Reading a nanobody interface with a DUF4313 protein

The starting design is a nanobody (VHH) of 121 residues that rests all three of its CDR loops on the strands and loops of a bacterial DUF4313 domain-containing protein.

Target sequence: MKKHLEMESRFSGKVTLELEINSYMDNNRLYIGLVEVGGEYPEPFADLTVNISAPCPDYCGYVDTNNCPELEGFIEKHGLGEFTGLMGGSGFCSYPLYLFNPEKLREAAPEDMELFERTVMGITPERQKEERRAL

Starting design: QLQLVETGGGLVKPGGSLRLSCVVSGFTVSDGLMAWVRQAPGKELEWVSSILAKFGLTYYEDSVKGRFTISTDNAKNTLYLQMSSLKPEDTAVYYCARESLDDSDDPYDHWGQGTQVTVSS

Numbering runs sequentially along each chain, following no antibody scheme. Every structure and binding effect described here is computed, and none is measured in a laboratory.

In CDR1, Leu33 lies against target Pro57. In CDR2, Leu52, Phe55 and Leu57 together cover target Glu82, Thr84, Leu99 and Leu135, while Tyr59 meets target Pro57 and Asp58. In CDR3, Glu99 touches target Pro55, and Leu101 rests on target Pro55 and Leu86. Binder Leu101 and Asp103 hydrogen-bond to the target backbone at Gly89 and Gly91, respectively. This is the first working design, against which substitutions in the binder are compared.

1. What happens with leucine in place of Phe55 and glutamate in place of Leu57, both in CDR2? Result: the pair is predicted to be beneficial and enters the working design. Leu55 keeps the ring's contacts with target Glu82, Thr84 and Leu99, while Glu57 retains target Leu99 but leaves Leu135. The pose shifts, bringing binder Lys54 against target Gly85 and letting binder Tyr59 hydrogen-bond to the backbone of target Asp58. This reseating may explain the gain.

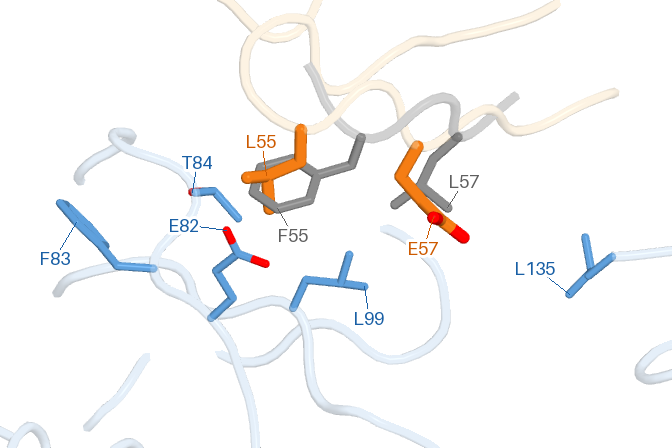
Leucine in place of Phe55 and glutamate in place of Leu57, with old side chains gray, new ones orange, and target residues including Glu82, Thr84 and Leu99 blue. These views use one predicted model apiece and draw its polar contacts as dashes; only those that persist from model to model count as bonds in the text.

2. How does a candidate fare with histidine in place of Leu55 in CDR2 and aspartate in place of Leu101 in CDR3? Result: it is a far poorer predicted binder. No reliable pose emerges. Both leucines supplied nonpolar contact, and burying a charge beside target Pro55 and Leu86 is plausibly costly.

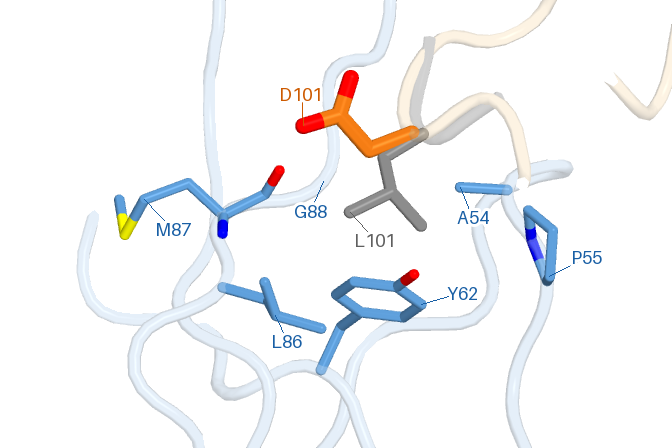
Aspartate in place of Leu101, overlaid on the earlier pose beside target Pro55, Tyr62 and Leu86.

3. What about arginine in place of Ser100 and isoleucine in place of Leu101, both in CDR3? Result: these substitutions are predicted to be strongly deleterious. The binder cannot be placed with confidence. Ser100 only grazed target Pro55, where arginine may lack room, and isoleucine's branch near the main chain could disturb the backbone bond to target Gly89.

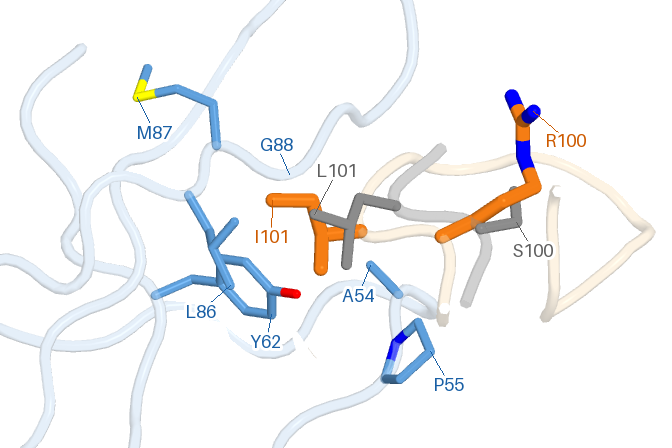
Arginine in place of Ser100 and isoleucine in place of Leu101, with target Pro55, Tyr62 and Leu86.

4. What follows from arginine in place of Gly32 in CDR1 and proline in place of Leu52 in CDR2? Result: predicted binding is much poorer. The pose is uncertain. Gly32 lay just within reach of target Leu86, so arginine may crowd it, while proline could distort the loop where Leu52 met target Thr84.

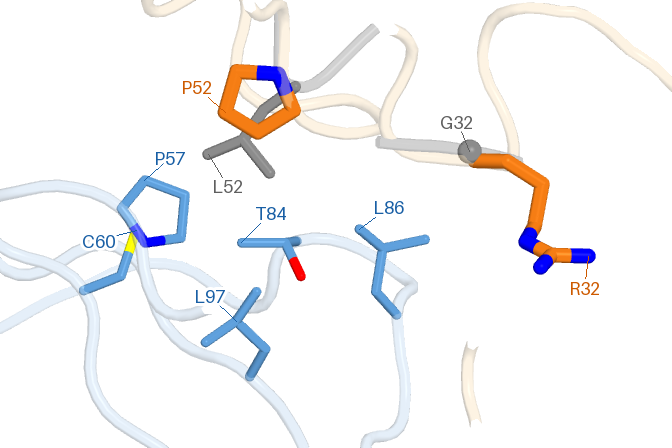
Arginine in place of Gly32 and proline in place of Leu52, overlaid on the earlier pose near target Thr84 and Leu86.

5. What comes of phenylalanine in place of both Leu33 in CDR1 and Leu101 in CDR3? Result: the combination is predicted to be highly deleterious. The leucines touched target Pro57, Pro55 and Leu86. Either larger side chain might fit badly, but without a dependable pose the contacts cannot say which.

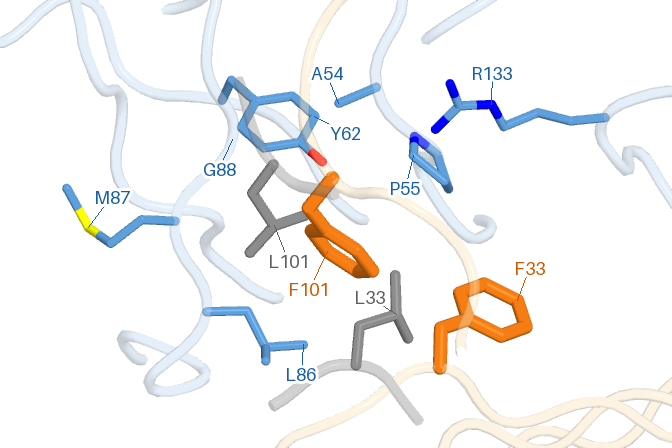
Phenylalanine in place of Leu33 and Leu101, with target Pro55, Tyr62 and Leu86.

6. What is the effect of glycine in place of Ala53 in CDR2 and tyrosine in place of Glu99 in CDR3? Result: this is a better predicted binder, and both substitutions carry forward. Glu99 only brushed target Pro55 in the working design, whereas Tyr99 lies against Pro55 and Leu135 and hydrogen-bonds to the latter's backbone. Binder Asp103 also gains a backbone bond to target Gly89. The ring's broader surface is a plausible cause, though position 53, which has no steady contact before or after, could act through loop shape.

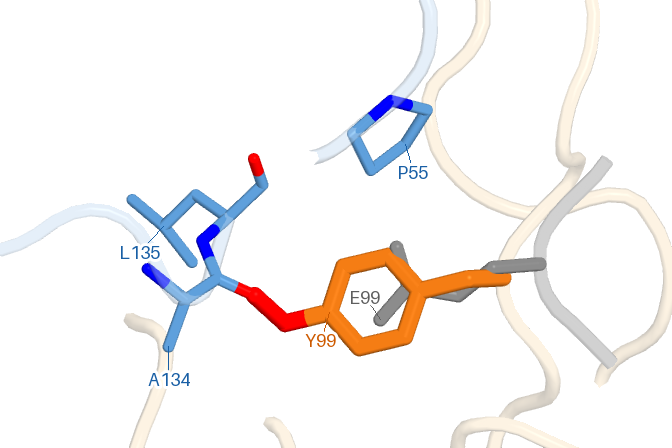
Tyrosine in place of Glu99, with target Pro55, Ala134 and Leu135.

7. What happens with phenylalanine in place of both Leu101 and Tyr108 in CDR3? Result: the pair is predicted to be beneficial and joins the working design. Phe101 keeps the contacts with target Pro55 and Leu86 and the backbone bond to Gly89, and it also reaches target Tyr62. Position 108 gives up a faint touch on target Leu135. Binder Lys54 gains target Thr84, while framework Trp47 leaves target Arg132 and Leu135, and binder Tyr99 loses its hydrogen bond. Fuller packing around Phe101 may outweigh these losses. That casts suspicion on Phe33 in candidate 5, although the surrounding sequence differed there.

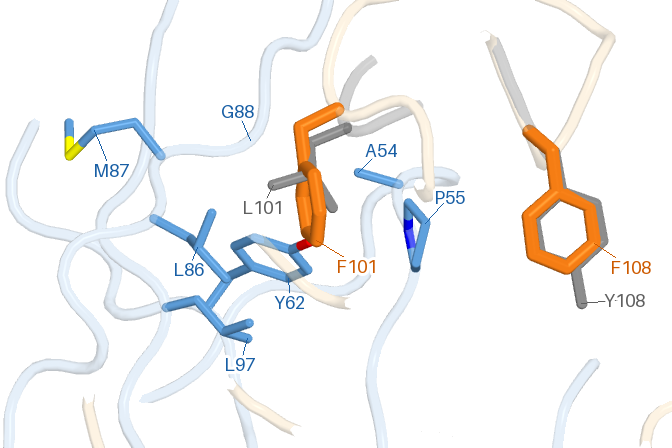
Phenylalanine in place of Leu101 and Tyr108, with target Pro55, Tyr62 and Leu86.

8. How about phenylalanine in place of Leu55 in CDR2 and tyrosine in place of Phe101 in CDR3? Result: the candidate is a much poorer predicted binder. Position 55 keeps its partners, and binder Lys54 gains a hydrogen bond to the backbone of target Phe83. Tyr101 holds on to target Leu86 and Gly89 but loses Pro55 and Tyr62, suggesting that its hydroxyl suits this largely nonpolar patch badly.

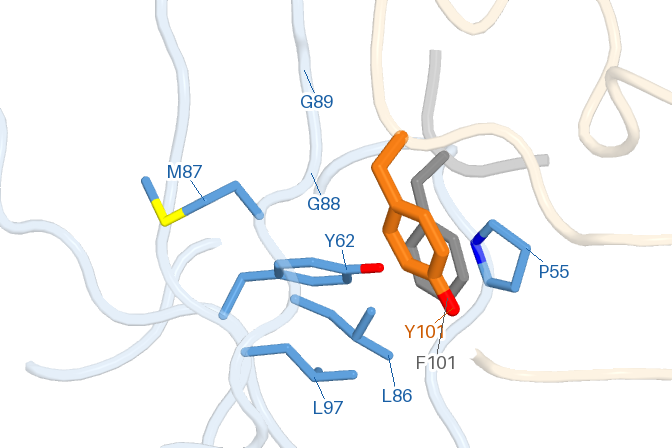
Tyrosine in place of Phe101, with target Pro55, Tyr62, Leu86 and Gly89.

9. What follows from aspartate in place of Leu33 in CDR1 and leucine in place of Asp103 in CDR3? Result: the predicted effect is strongly deleterious. No trustworthy pose is found. Aspartate would bring charge to the nonpolar ring of target Pro57, and leucine's side chain cannot reproduce the hydrogen bond to target Gly91.

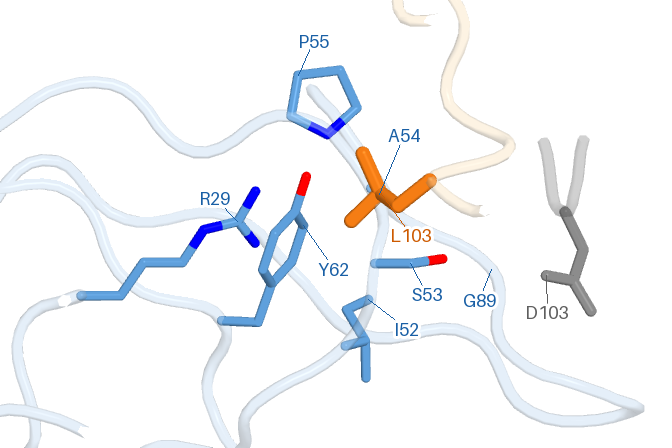
Leucine in place of Asp103, overlaid on the earlier pose near target Ser53, Tyr62 and Gly89.

10. What about asparagine in place of Leu52 and isoleucine in place of Glu57, both in CDR2? Result: this is a far poorer predicted binder. Its placement is unresolved. The polar asparagine may cover target Thr84 less well than leucine did, and the branched isoleucine may sit differently from glutamate against target Leu99.

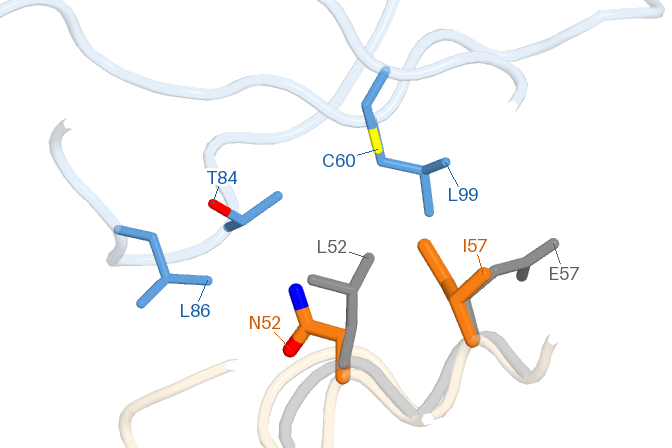
Asparagine in place of Leu52 and isoleucine in place of Glu57, overlaid on the earlier pose beside target Thr84 and Leu99.

11. How does a candidate fare with phenylalanine in place of Gly32 in CDR1 and asparagine in place of Tyr59 in CDR2? Result: the substitutions are predicted to be very deleterious. Despite its bulk, Phe32 only skims target Leu86, as glycine did. Asn59 still touches target Asp58 but loses the bond to its backbone and the contact with target Pro57, probably because it is too short. Binder Lys54 gains a hydrogen bond to the backbone of target Thr84, apparently too little to compensate.

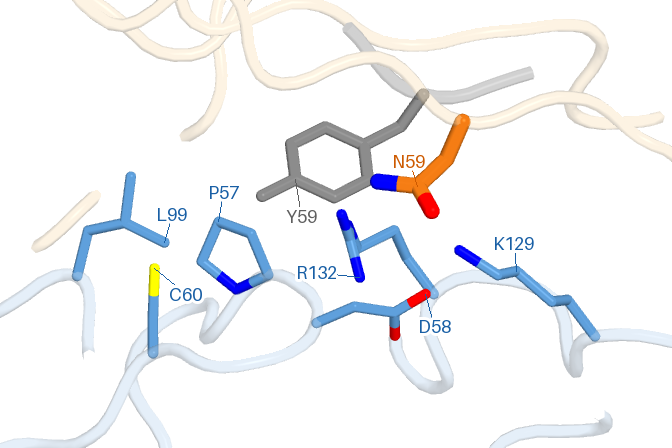
Asparagine in place of Tyr59, with target Pro57, Asp58 and Cys60.

12. What comes of lysine in place of Leu33 in CDR1 and alanine in place of Tyr59 in CDR2? Result: predicted binding is far poorer. The complex has no well-defined arrangement. Both original side chains leaned on target Pro57, so a charged residue and a small one probably strip away its nonpolar cover.

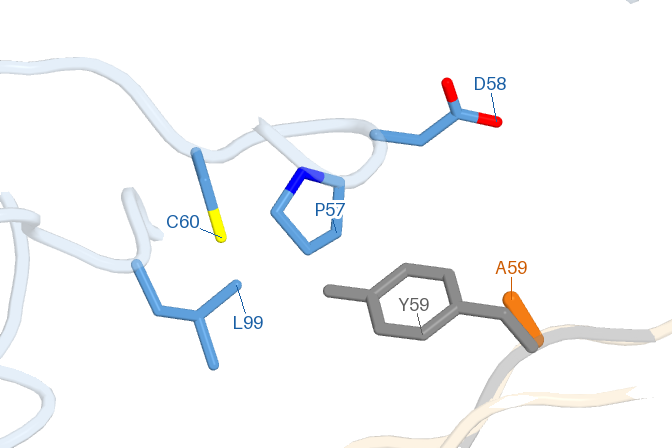
Alanine in place of Tyr59, overlaid on the earlier pose beside target Pro57 and Asp58.

13. What is the effect of aspartate in place of Lys54 in CDR2 and leucine in place of Phe101 in CDR3? Result: the pair is predicted to be strongly deleterious. No convincing pose remains. Because Leu101 supported a pose in earlier designs, suspicion falls on the shorter, oppositely charged residue at position 54, where lysine met target Thr84 and Gly85.

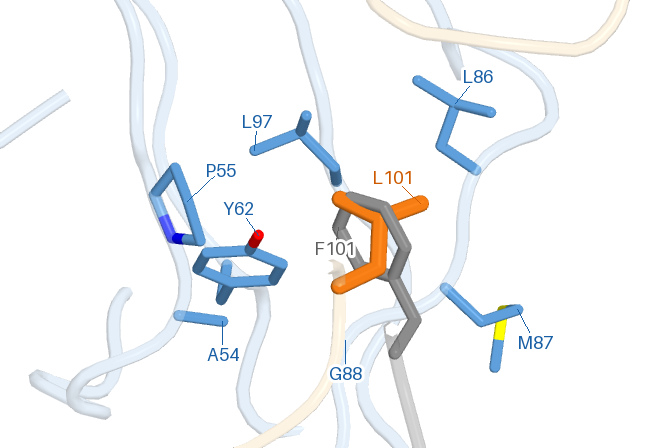
Leucine in place of Phe101, with target Pro55, Tyr62 and Leu86.

14. What happens with leucine in place of both Glu57 in CDR2 and Phe101 in CDR3? Result: the candidate is a much poorer predicted binder. Leu57 still meets target Leu99, while Leu101 keeps the ring's other partners but falls short of target Tyr62. Binder Leu52 and Asp103 gain contacts with target Leu86 and Gly89, respectively. However, binder Leu33 leaves target Pro57, Lys54 leaves target Thr84, and Tyr59 loses its hydrogen bond, suggesting that the cost spreads across the loops.

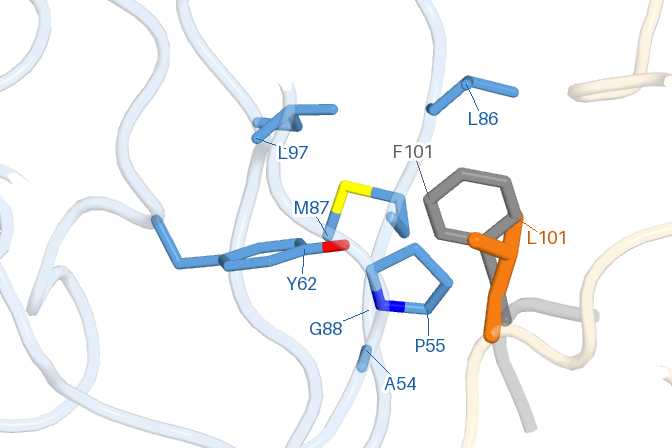
Leucine in place of Phe101, shown among target Pro55, Tyr62, Leu86 and Leu97.

15. How about leucine in place of Glu57 in CDR2 and glutamate in place of Tyr99 in CDR3? Result: the combination is predicted to be highly deleterious. Contacts with target Leu99 and Pro55 persist, Glu99 forms a salt bridge with target Arg133, and binder Leu52 reaches target Leu86. Yet the pose shifts, and binder Tyr59 again loses its bond to target Asp58. That loss, shared with candidate 14, suggests that Glu57 helps to seat CDR2.

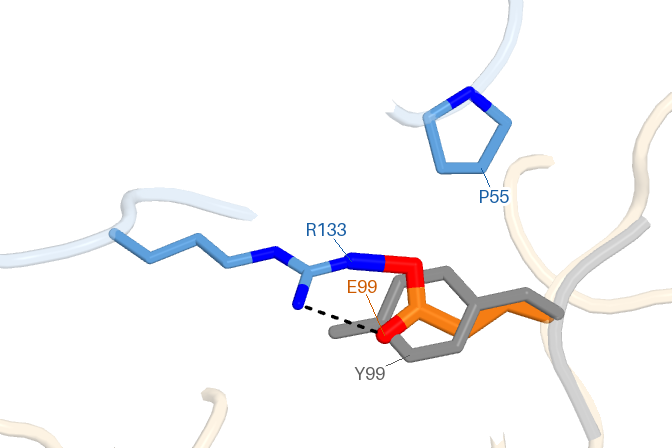
Glutamate in place of Tyr99, with target Pro55 and Arg133.

16. What follows from arginine in place of Lys54 in CDR2 and glutamate in place of Phe101 in CDR3? Result: this is a far poorer predicted binder. Its position on the target is unclear. Arginine preserves the charge near target Thr84 and Gly85, so the likelier cause is a carboxylate where the ring met target Pro55, Tyr62 and Leu86.

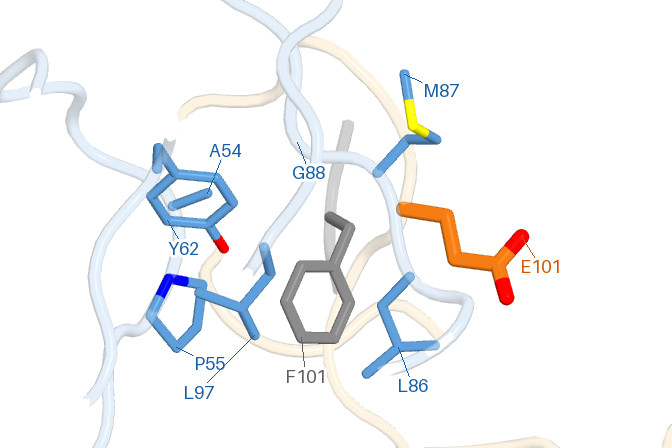
Glutamate in place of Phe101, with target Pro55, Tyr62 and Leu86.

The best design overall is candidate 7, a far better predicted binder than the start, with a confidently modelled interface. It carries Gly53, Leu55, Glu57, Tyr99, Phe101 and Phe108.

Final design: QLQLVETGGGLVKPGGSLRLSCVVSGFTVSDGLMAWVRQAPGKELEWVSSILGKLGETYYEDSVKGRFTISTDNAKNTLYLQMSSLKPEDTAVYYCARYSFDDSDDPFDHWGQGTQVTVSS

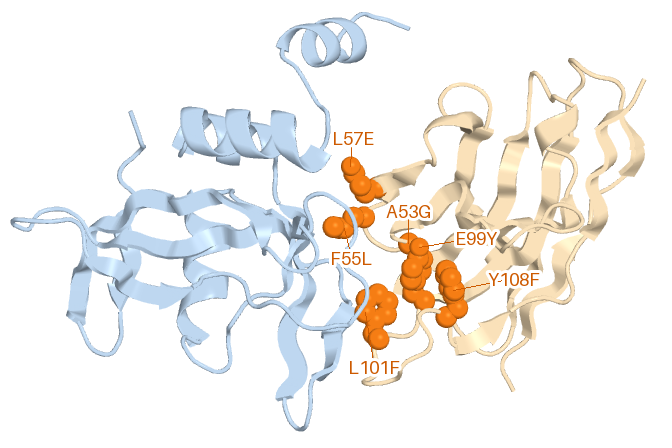
The whole final complex, with the target pale blue, the binder pale orange and side chains that differ from the start as orange spheres.

What does this target want from a binder? Every candidate changes two residues, so each single-position preference is an inference. In CDR3, the predictions favor phenylalanine at 101, offering a nonpolar ring to target Pro55, Tyr62 and Leu86 while its backbone bonds to Gly89. They also favor tyrosine at 99 against target Pro55 and a hydrogen-bonding aspartate at 103 for target Gly91.

In the other loops, the predictions favor leucine at 33 and tyrosine at 59 around target Pro57, with the tyrosine reaching the backbone of Asp58. The target surface around Thr84 and Leu99 is best matched by leucines at 52 and 55, lysine at 54 and glutamate at 57. Framework Lys65 remains near the like charge of target Arg127, a possible liability that no candidate tests.

The predictions disfavor charge at binder positions 33 and 101, a hydroxyl on the ring at 101, bulk at 32, small side chains at 59, and proline or asparagine at 52. They favor keeping the nonpolar packing and backbone bonds intact across all three loops over gaining an isolated salt bridge or hydrogen bond.